How does a binder grip a surface that is oily in some places and charged in others? Nonpolar side chains gain from being covered, while charged and polar groups need partners to replace the water they lose. This site poses both demands. The target is a DUF2344 domain-containing protein from an Omnitrophica bacterium, possibly just one domain of it, and the binder is a nanobody.

Target sequence: MQKLIVRYSKTGLMIYISQLDLLRVFQRALRRAQLPFVLTKGFNPHPKISFKRALKLGVESYDEEATFYLETPMEPELFRQKIQAQLPEGIKILSVKSEFL

Starting nanobody: QVQLVESGGGLVQPGGSLRLSCAASGSISSIDIMGWYRQAPGKQRELVAHINIDGYTGYADSVKGRFTISRDNAKNTVYLQMNSLKPEDTAVYYCNEIPRAALLAPGPLDEAYMSWGQGTQVTVSS

The two are predicted to dock like this:
């Protein structure tokens, strides 16, 4: 299991989406990129993603952080490229750092 | 499809006020963001204000403190209250909408998914 610490910016029209919408955007990106994501437990499993802090709505941000979990290890730059291709304009992955669990 | 109809434009003296309206009809359940843009002669269309389905707003720096965007979800109508109008505010004002699916889709926002109104003229002249 690999833990990826992802820093990203949220700009433009993305400043208007909710935290739940942002979560769903990332989960869809993981599925569309066919990345080996870890699923949450429960009746409705989803790709596991943790946000460091609550999203500031209505303002641009350049220091957002989220943690992604992969079942099989992946090169951080390859992860960045694959997930970035599935993200809307206004969400840019700035860095990806690997931590193993 | 979403249809947008603007109203409320006109001629006003500097320092005056106008209220623009934009009524949405058609496939309105898909709408997330509604907004106002303006285009003066010989200039590019520029953002004035946006409002999302939850009521969060954003404004261009040139209109902050003078213009207020608001939304009545029950009437599917967006308003732009324009106060302290200046000659520089003279333009055709366009309402637009961005559906949730287009907003959240990968890559650049495809303008083909956006809907625009016909525009309403605002003229601020002494």
């Amino acid at each position: 299991m690999q833990k990826l610490i992802v820093r990203y910016s949220k700009t433009g029209l993305m400043i208007y989406i909710s935290q739940l919408d942002l979560l769903r955007v990332f989960q869809r990106a993981l599925r569309r990129a066919q990345l080996p994501f870890v699923l949450t437990k429960g009746f409705n499993p989803h790709p596991k993603i943790s946000f460091k802090r609550a999203l500031k709505l209505g303002v641009e941000s350049y220091d957002e952080e989220a943690t992604f979990y992969l079942e099989t290890p992946m090169e951080p730059e390859l992860f960045r490229q694959k997930i970035q291709a599935q993200l809307p304009e206004g969400i840019k992955i700035l860095s990806v750092k690997s931590e193993f669990l | 499809q979403v249809q947008l109809v603007e109203s409320g434009g006109g001629l006003v003296q500097p320092g005056g006020s106008l209220r623009l309206s934009c009524a949405a009809s058609g496939s309105i359940s898909s709408i997330d963001i509604m907004g106002w843009y303006r285009q003066a002669p010989g200039k590019q269309r520029e953002l004035v204000a946006h409002i999302n389905i939850d009521g969060y707003t954003g404004y261009a720096d040139s209109v902050k403190g003078r213009f207020t965007i608001s939304r009545d979800n029950a009437k599917n109508t967006v308003y732009l209250q324009m106060n302290s109008l200046k000659p520089e505010d003279t333009a055709v004002y366009y309402c637009n909408e961005i559906p949730r699916a287009a907003l959240l889709a990968p890559g650049p926002l495809d303008e083909a998914y956006m809907s625009w109104g016909q525009g309403t003229q605002v003229t601020v002249s002494s």

Residues are numbered sequentially along each chain, not by an antibody scheme. All structures and binding outcomes here are predicted rather than measured.

The target's helices present nonpolar Leu13, Met14, Ile15 and Val25, aromatic Tyr16, acidic Asp21 and basic Arg28. Its loops add Ile17, Leu57 and the stretch from Leu87 to Glu89. The nanobody meets them with its three binding loops, CDR1, CDR2 and CDR3. Every substitution is in the nanobody, and each candidate is built from, and compared with, the best design so far, initially the starting sequence.

## Candidate 1

Problem: What do Leu104→Arg and Pro108→His, both in CDR3, do to predicted affinity?

Solution: It decreases sharply, and no reliable binding pose emerges. Leu104 rests against the target's Ile17 and Val25, whereas Pro108 only grazes its Glu89. A charge may suit that nonpolar patch poorly, though either substitution could be responsible. Both are dropped.

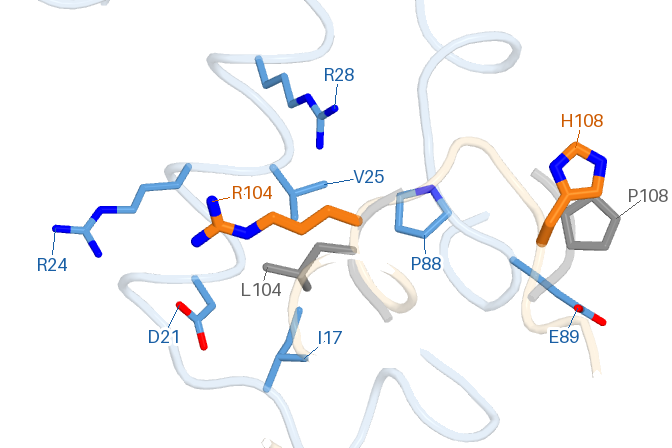
Leu104→Arg and Pro108→His laid onto the earlier pose near Ile17, Val25 and Glu89, with old side chains gray, new ones orange and target residues blue. In every panel, a dashed line is a polar contact in that particular model; the text follows the consensus of the predictions, so the two can differ.

## Candidate 2

Problem: How does Pro108→His fare alongside Pro106→Ser?

Solution: The pair is expected to hurt badly, and the model cannot place the nanobody with confidence. Pro106 normally leans on the target's Gln86. Proline restricts the backbone, so removing two may loosen CDR3. Neither substitution stays.

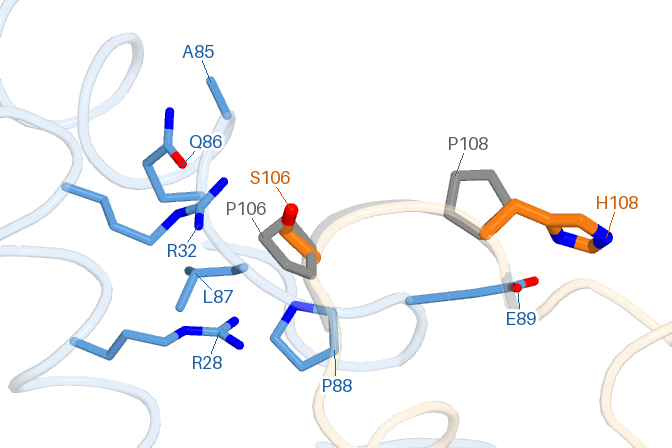
Pro106→Ser and Pro108→His near the target's Gln86, Leu87 and Glu89.

## Candidate 3

Problem: What follows from Tyr56→Glu in CDR2 with Ala105→Gly in CDR3?

Solution: The modelled interface deteriorates severely, leaving no dependable pose. Tyr56 lies against the target's Leu57, an unpromising neighbor for a carboxylate. Ala105 merely brushes target Arg28 and Pro88, but glycine could make its loop more flexible. The pair is discarded.

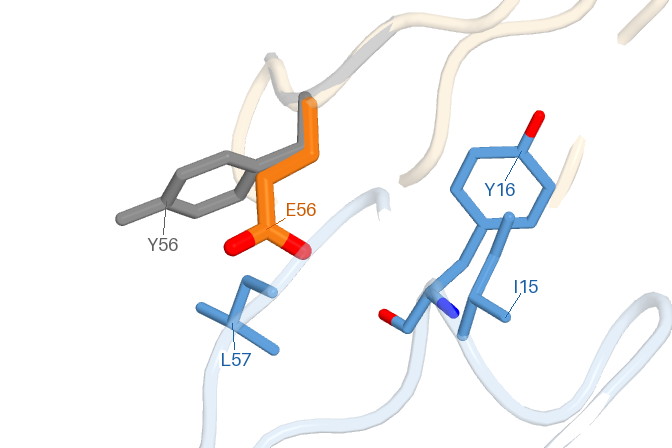
Tyr56→Glu laid onto the earlier pose beside the target's Tyr16 and Leu57.

## Candidate 4

Problem: How does CDR3 respond to Pro108→Gly and Leu109→Asn?

Solution: This candidate comes out far behind in the prediction and is set aside, its position on the target uncertain. Both original residues only skim the target's Glu89, and Leu109 its Leu13. Such light contacts do not explain the loss; loop shape might.

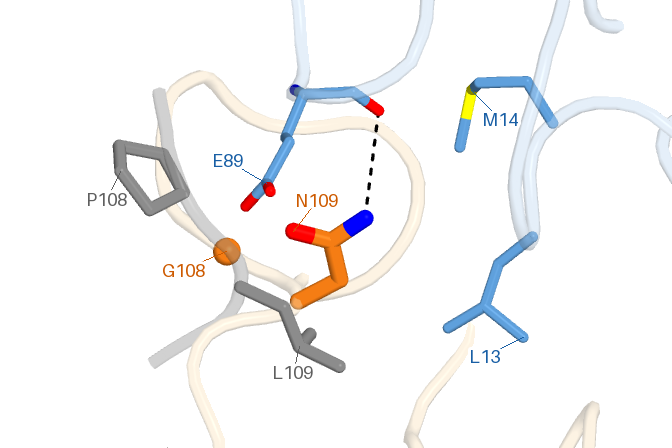
Pro108→Gly and Leu109→Asn near the target's Leu13, Met14 and Glu89.

## Candidate 5

Problem: What happens with two new tyrosines, Ile33→Tyr in CDR1 and His50→Tyr in CDR2?

Solution: They are computed to be highly unfavorable, with no convincing complex, and are not kept. Ile33 and His50 both press on the target's Tyr16. Enlarging them together may crowd its ring.

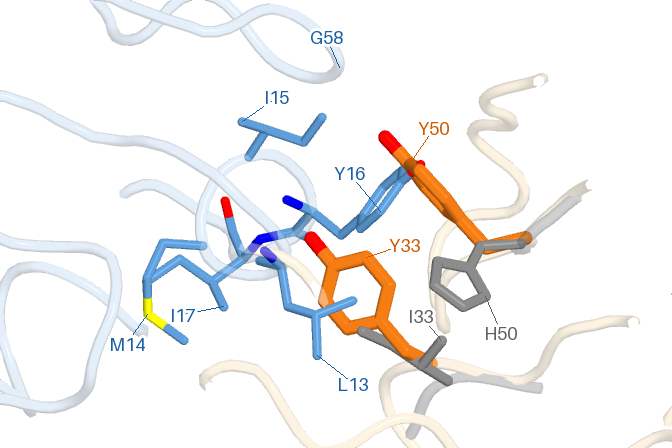
Ile33→Tyr and His50→Tyr laid onto the earlier pose around the target's Ile15, Tyr16 and Ile17.

## Candidate 6

Problem: What is the effect of Gly107→Met with Pro108→His?

Solution: Predicted affinity decreases steeply, and the pose becomes unreliable. Gly107 forms backbone-to-backbone hydrogen bonds with the target's Leu87 and Glu89, a close approach that a side chain could obstruct. However, His108 appears in earlier large losses too, so methionine cannot be singled out. Both are dropped.

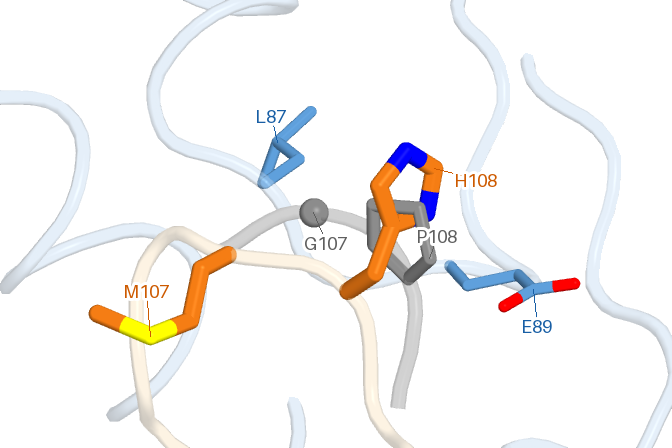
Gly107→Met and Pro108→His beside the target's Leu87 and Glu89.

## Candidate 7

Problem: What comes of shortening two CDR3 side chains, through Leu103→Val and Leu104→Thr?

Solution: Predicted affinity is essentially unchanged, so the leucines stay. Val103 still covers the target's Leu13, Met14 and Ile17. Thr104 keeps target Ile17 and Val25 and makes a backbone hydrogen bond to Arg28, while the nanobody's Arg100 now lies against target Asp21. Smaller, uncharged, branched side chains apparently suffice here.

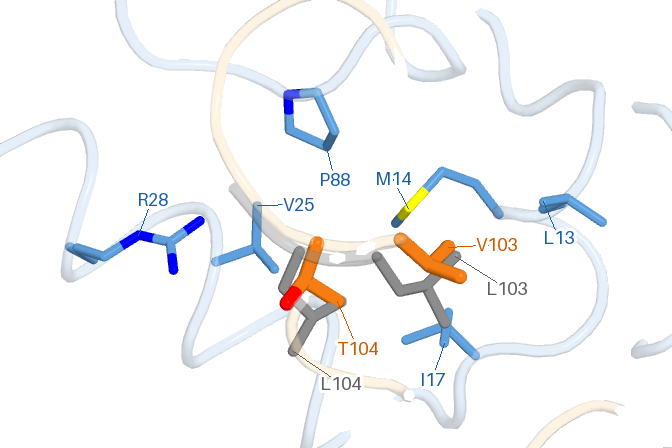
Leu103→Val and Leu104→Thr near the target's Leu13, Ile17, Val25 and Arg28.

## Candidate 8

Problem: How does the design take Ile33→Ser with Ala105→Glu?

Solution: The modelled interface deteriorates greatly, and no trustworthy pose remains. Serine offers the target's Tyr16 less nonpolar surface than Ile33 does. Glutamate might in principle pair with target Arg28, which Ala105 grazes, but no benefit is evident. Neither is retained.

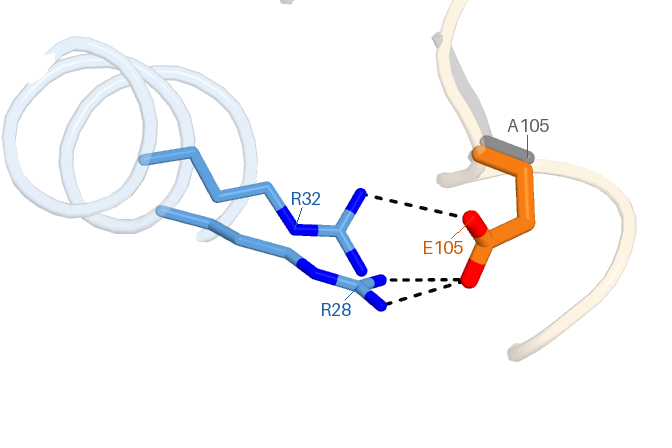
Ala105→Glu near the target's Arg28 and Arg32.

## Candidate 9

Problem: Where do Tyr56→His and Leu104→Tyr leave the design?

Solution: Far behind in the prediction, without a settled pose. Histidine is a smaller, more polar partner for the target's Leu57, and tyrosine may be awkwardly large where Leu104 meets target Ile17 and Val25. The starting design stands.

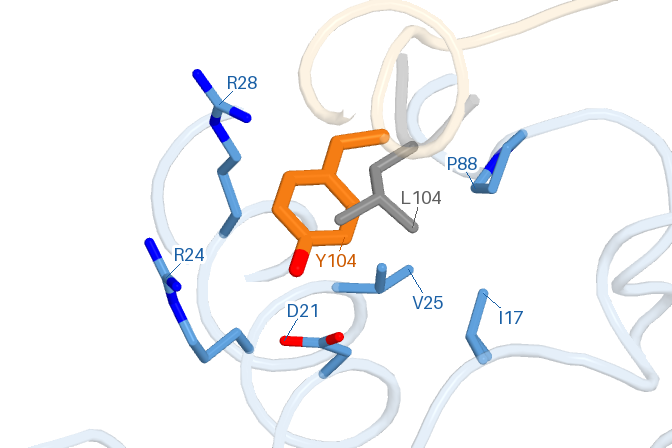
Leu104→Tyr near the target's Ile17, Asp21 and Val25.

## Candidate 10

Problem: What do Asn52→Ser in CDR2 and Leu103→Lys in CDR3 contribute?

Solution: They are expected to hurt, and are dropped. Ser52 still touches the target's Tyr16 but loses asparagine's hydrogen bond to its backbone. Lys103 keeps target Leu13 and Met14 but leaves Ile17, and brings charge to a nonpolar patch. The nanobody's His50, Tyr56 and Thr57 gain contacts with Tyr16, apparently too little to compensate.

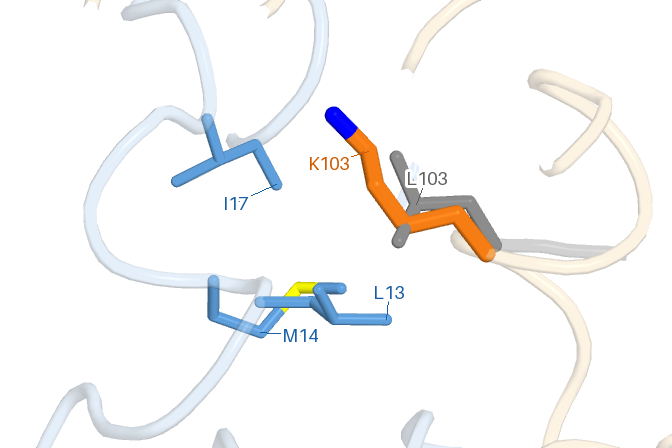
Leu103→Lys beside the target's Leu13, Met14 and Ile17.

## Candidate 11

Problem: How do the aromatic substitutions Leu104→Phe and Leu109→Phe perform?

Solution: Predicted affinity decreases greatly, with no credible placement, so both leucines remain. Leu104 sits on the target's Ile17 and Val25, while Leu109 hardly reaches its Leu13 and Glu89. Phenylalanine is also nonpolar, which suggests a problem of shape or size at one position or both.

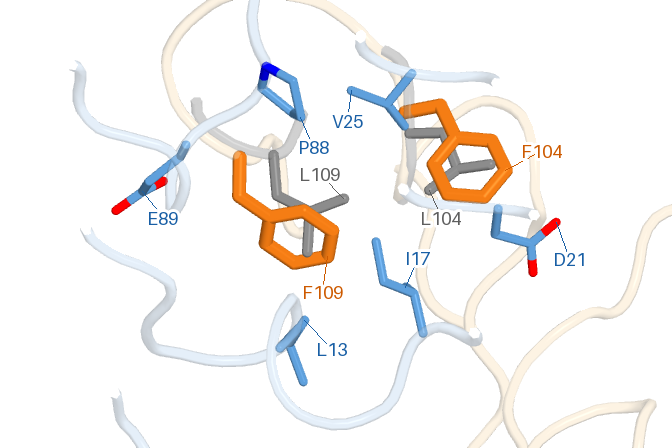
Leu104→Phe and Leu109→Phe near the target's Leu13, Ile17, Val25 and Glu89.

## Candidate 12

Problem: What results from Asn52→Phe with Ala105→Val?

Solution: The combination is computed to be strongly unfavorable and yields no clear pose. Phenylalanine cannot reproduce the hydrogen bond from Asn52 to the target's Tyr16 backbone. Valine adds bulk where Ala105 just reaches target Arg28 and Pro88. Neither is carried forward.

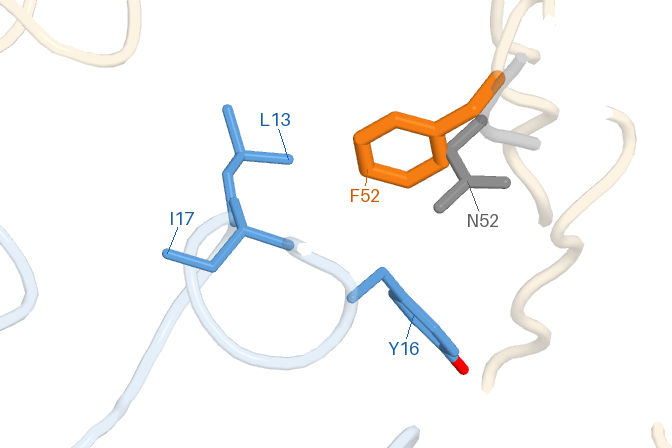
Asn52→Phe near the target's Leu13, Tyr16 and Ile17.

## Candidate 13

Problem: How does Asn52→Ser fare when paired with Ile98→Tyr in CDR3?

Solution: The modelled interface deteriorates, and the pair is discarded. Ser52 loses the hydrogen bond to the target's Tyr16 and scarcely touches it. Tyr98 only grazes target Leu13, which isoleucine covers. The nanobody's Leu109 now rests on Leu13, but seemingly does not make up the difference.

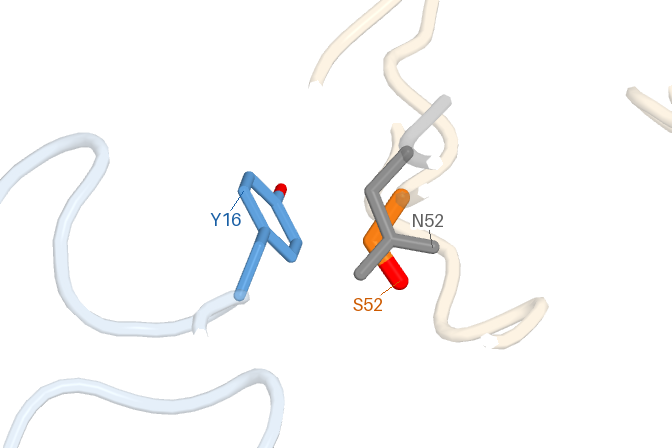
Asn52→Ser beside the target's Tyr16.

## Candidate 14

Problem: What changes with Gly58→Ile in CDR2 and Pro108→Arg in CDR3?

Solution: The prediction is about level, so neither is adopted. Ile58 settles on the target's Ile15 and Tyr16, where glycine hardly reaches Tyr16, and Arg108 skims target Glu89 as proline does. However, Asn52 loses its hydrogen bond and Leu103 leaves target Ile17, so gains and losses may cancel. Proline at 108 is evidently not indispensable.

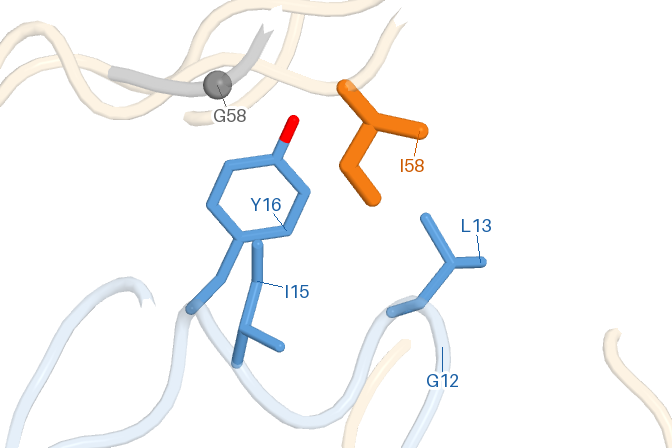
Gly58→Ile near the target's Ile15 and Tyr16.

## Candidate 15

Problem: What do Tyr56→Asn in CDR2 and Arg100→Tyr in CDR3 do together?

Solution: Predicted affinity increases greatly, and this becomes the best design so far. Arg100 gives up a salt bridge to the target's Asp21, but Tyr100 lies against Ile17 and Asp21 and hydrogen-bonds to both Asp21 and the Ser18 backbone. A ring tipped with a hydroxyl plausibly suits this partly oily, partly polar spot. Asn56 trades contact with target Leu57 for Gly58 and a backbone hydrogen bond to Tyr16.

Elsewhere, framework Leu47 and His50 reach the target's Leu13, and His50 gains a backbone hydrogen bond to Tyr16, while Asn52 loses its own. The nanobody's Asp32 no longer sits near the like-charged target Asp21. Neither substitution can be credited alone.

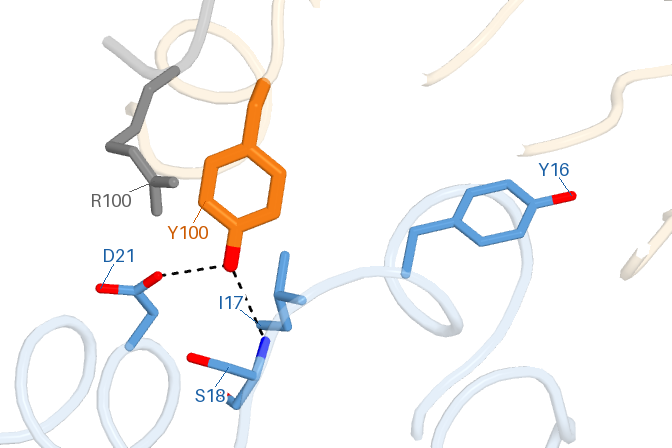
Arg100→Tyr beside the target's Ile17, Ser18 and Asp21.

## Candidate 16

Problem: With Asn56 and Tyr100 in place, what is the effect of Asp54→Gly and Asn56→Ile in CDR2?

Solution: The modelled interface improves, and both are carried forward. Ile56 keeps the backbone hydrogen bond to the target's Tyr16 and the contact with Gly58, and adds packing against Tyr16 and Leu57. That nonpolar coverage is a likely benefit, although position 54, which makes no steady contact as either residue, could act through loop shape. Pro106 also gains target Arg28, while Leu103 leaves Met14 and Leu104 leaves Asp21.

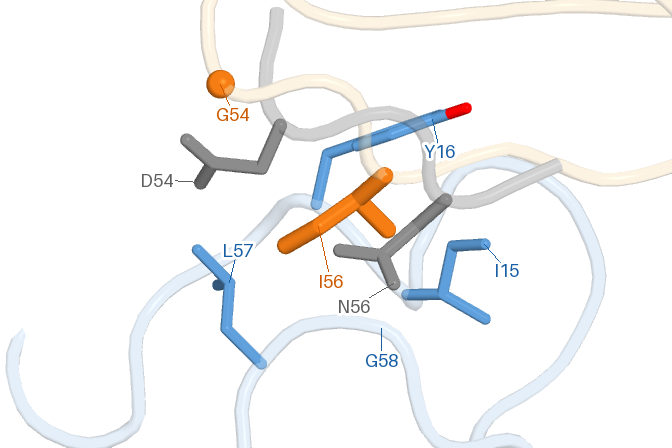
Asp54→Gly and Asn56→Ile near the target's Tyr16, Leu57 and Gly58.

## Candidate 17

Problem: From this new design, where do Ile56→Ser and Leu109→Pro lead?

Solution: The candidate comes out behind in the prediction and is dropped. Ser56 keeps the backbone hydrogen bond but no longer covers the target's Tyr16, Leu57 or Gly58, suggesting that side-chain packing matters here. Pro109 touches the target as lightly as leucine does, yet may disturb CDR3: Leu104 loses a backbone hydrogen bond to target Arg28, and Pro106 its contact there.

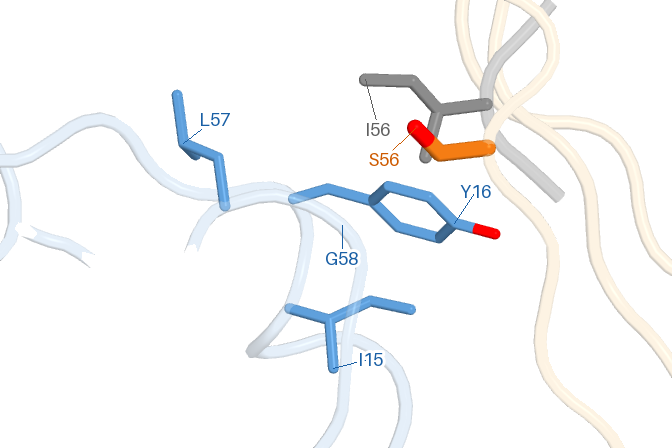
Ile56→Ser near the target's Tyr16, Leu57 and Gly58.

## Candidate 18

Problem: How does Leu104→Phe fare with Pro106→Leu?

Solution: The pair is computed to be unfavorable and is not kept. Phe104 retains leucine's contacts and adds the target's Asp21, while Leu106 keeps target Gln86 but exchanges Arg28 for Leu87. The cost may fall on their neighbors: Tyr100 loses its packing on Asp21 and its hydrogen bond to Ser18, and Gly107 its backbone bond to Leu87.

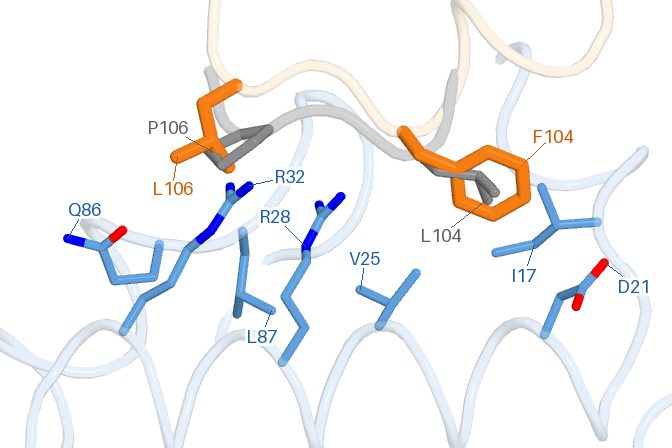
Leu104→Phe and Pro106→Leu near the target's Asp21, Val25, Arg28 and Gln86.

## What the predictions favor

The best design overall is candidate 16, carrying Asp54→Gly, Tyr56→Ile and Arg100→Tyr. It comes out far ahead of the start in the prediction, with a confidently modelled interface.

Final nanobody: QVQLVESGGGLVQPGGSLRLSCAASGSISSIDIMGWYRQAPGKQRELVAHINIGGITGYADSVKGRFTISRDNAKNTVYLQMNSLKPEDTAVYYCNEIPYAALLAPGPLDEAYMSWGQGTQVTVSS

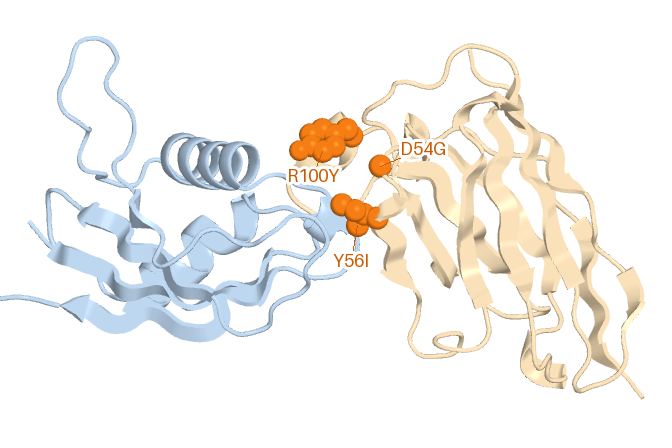
The final complex, with the target pale blue, the nanobody pale orange and side chains that differ from the start as orange spheres.

The predictions favor surrounding the target's Tyr16 with Ile33, His50, Asn52 and a branched nonpolar residue at 56 that also reaches target Leu57, supported by backbone hydrogen bonds from positions 50, 51 and 56. At 100, they favor tyrosine, which combines packing with hydrogen bonds around target Asp21. Leu47, Ile98, Leu103 and Leu104 cover the target's Leu13, Ile17 and Val25, with valine at 103 and threonine at 104 tolerated together. Pro106 rests on target Arg28 and Gln86, and Gly107 pairs with the backbone of Leu87 and Glu89.

Because the substitutions come in pairs, the warnings are tentative. The predictions disfavor charge at 56, 103 or 104, aromatic bulk at 104, serine at 56, histidine at 108, and replacing Ile33, Asn52, Ala105, Pro106 or Leu109.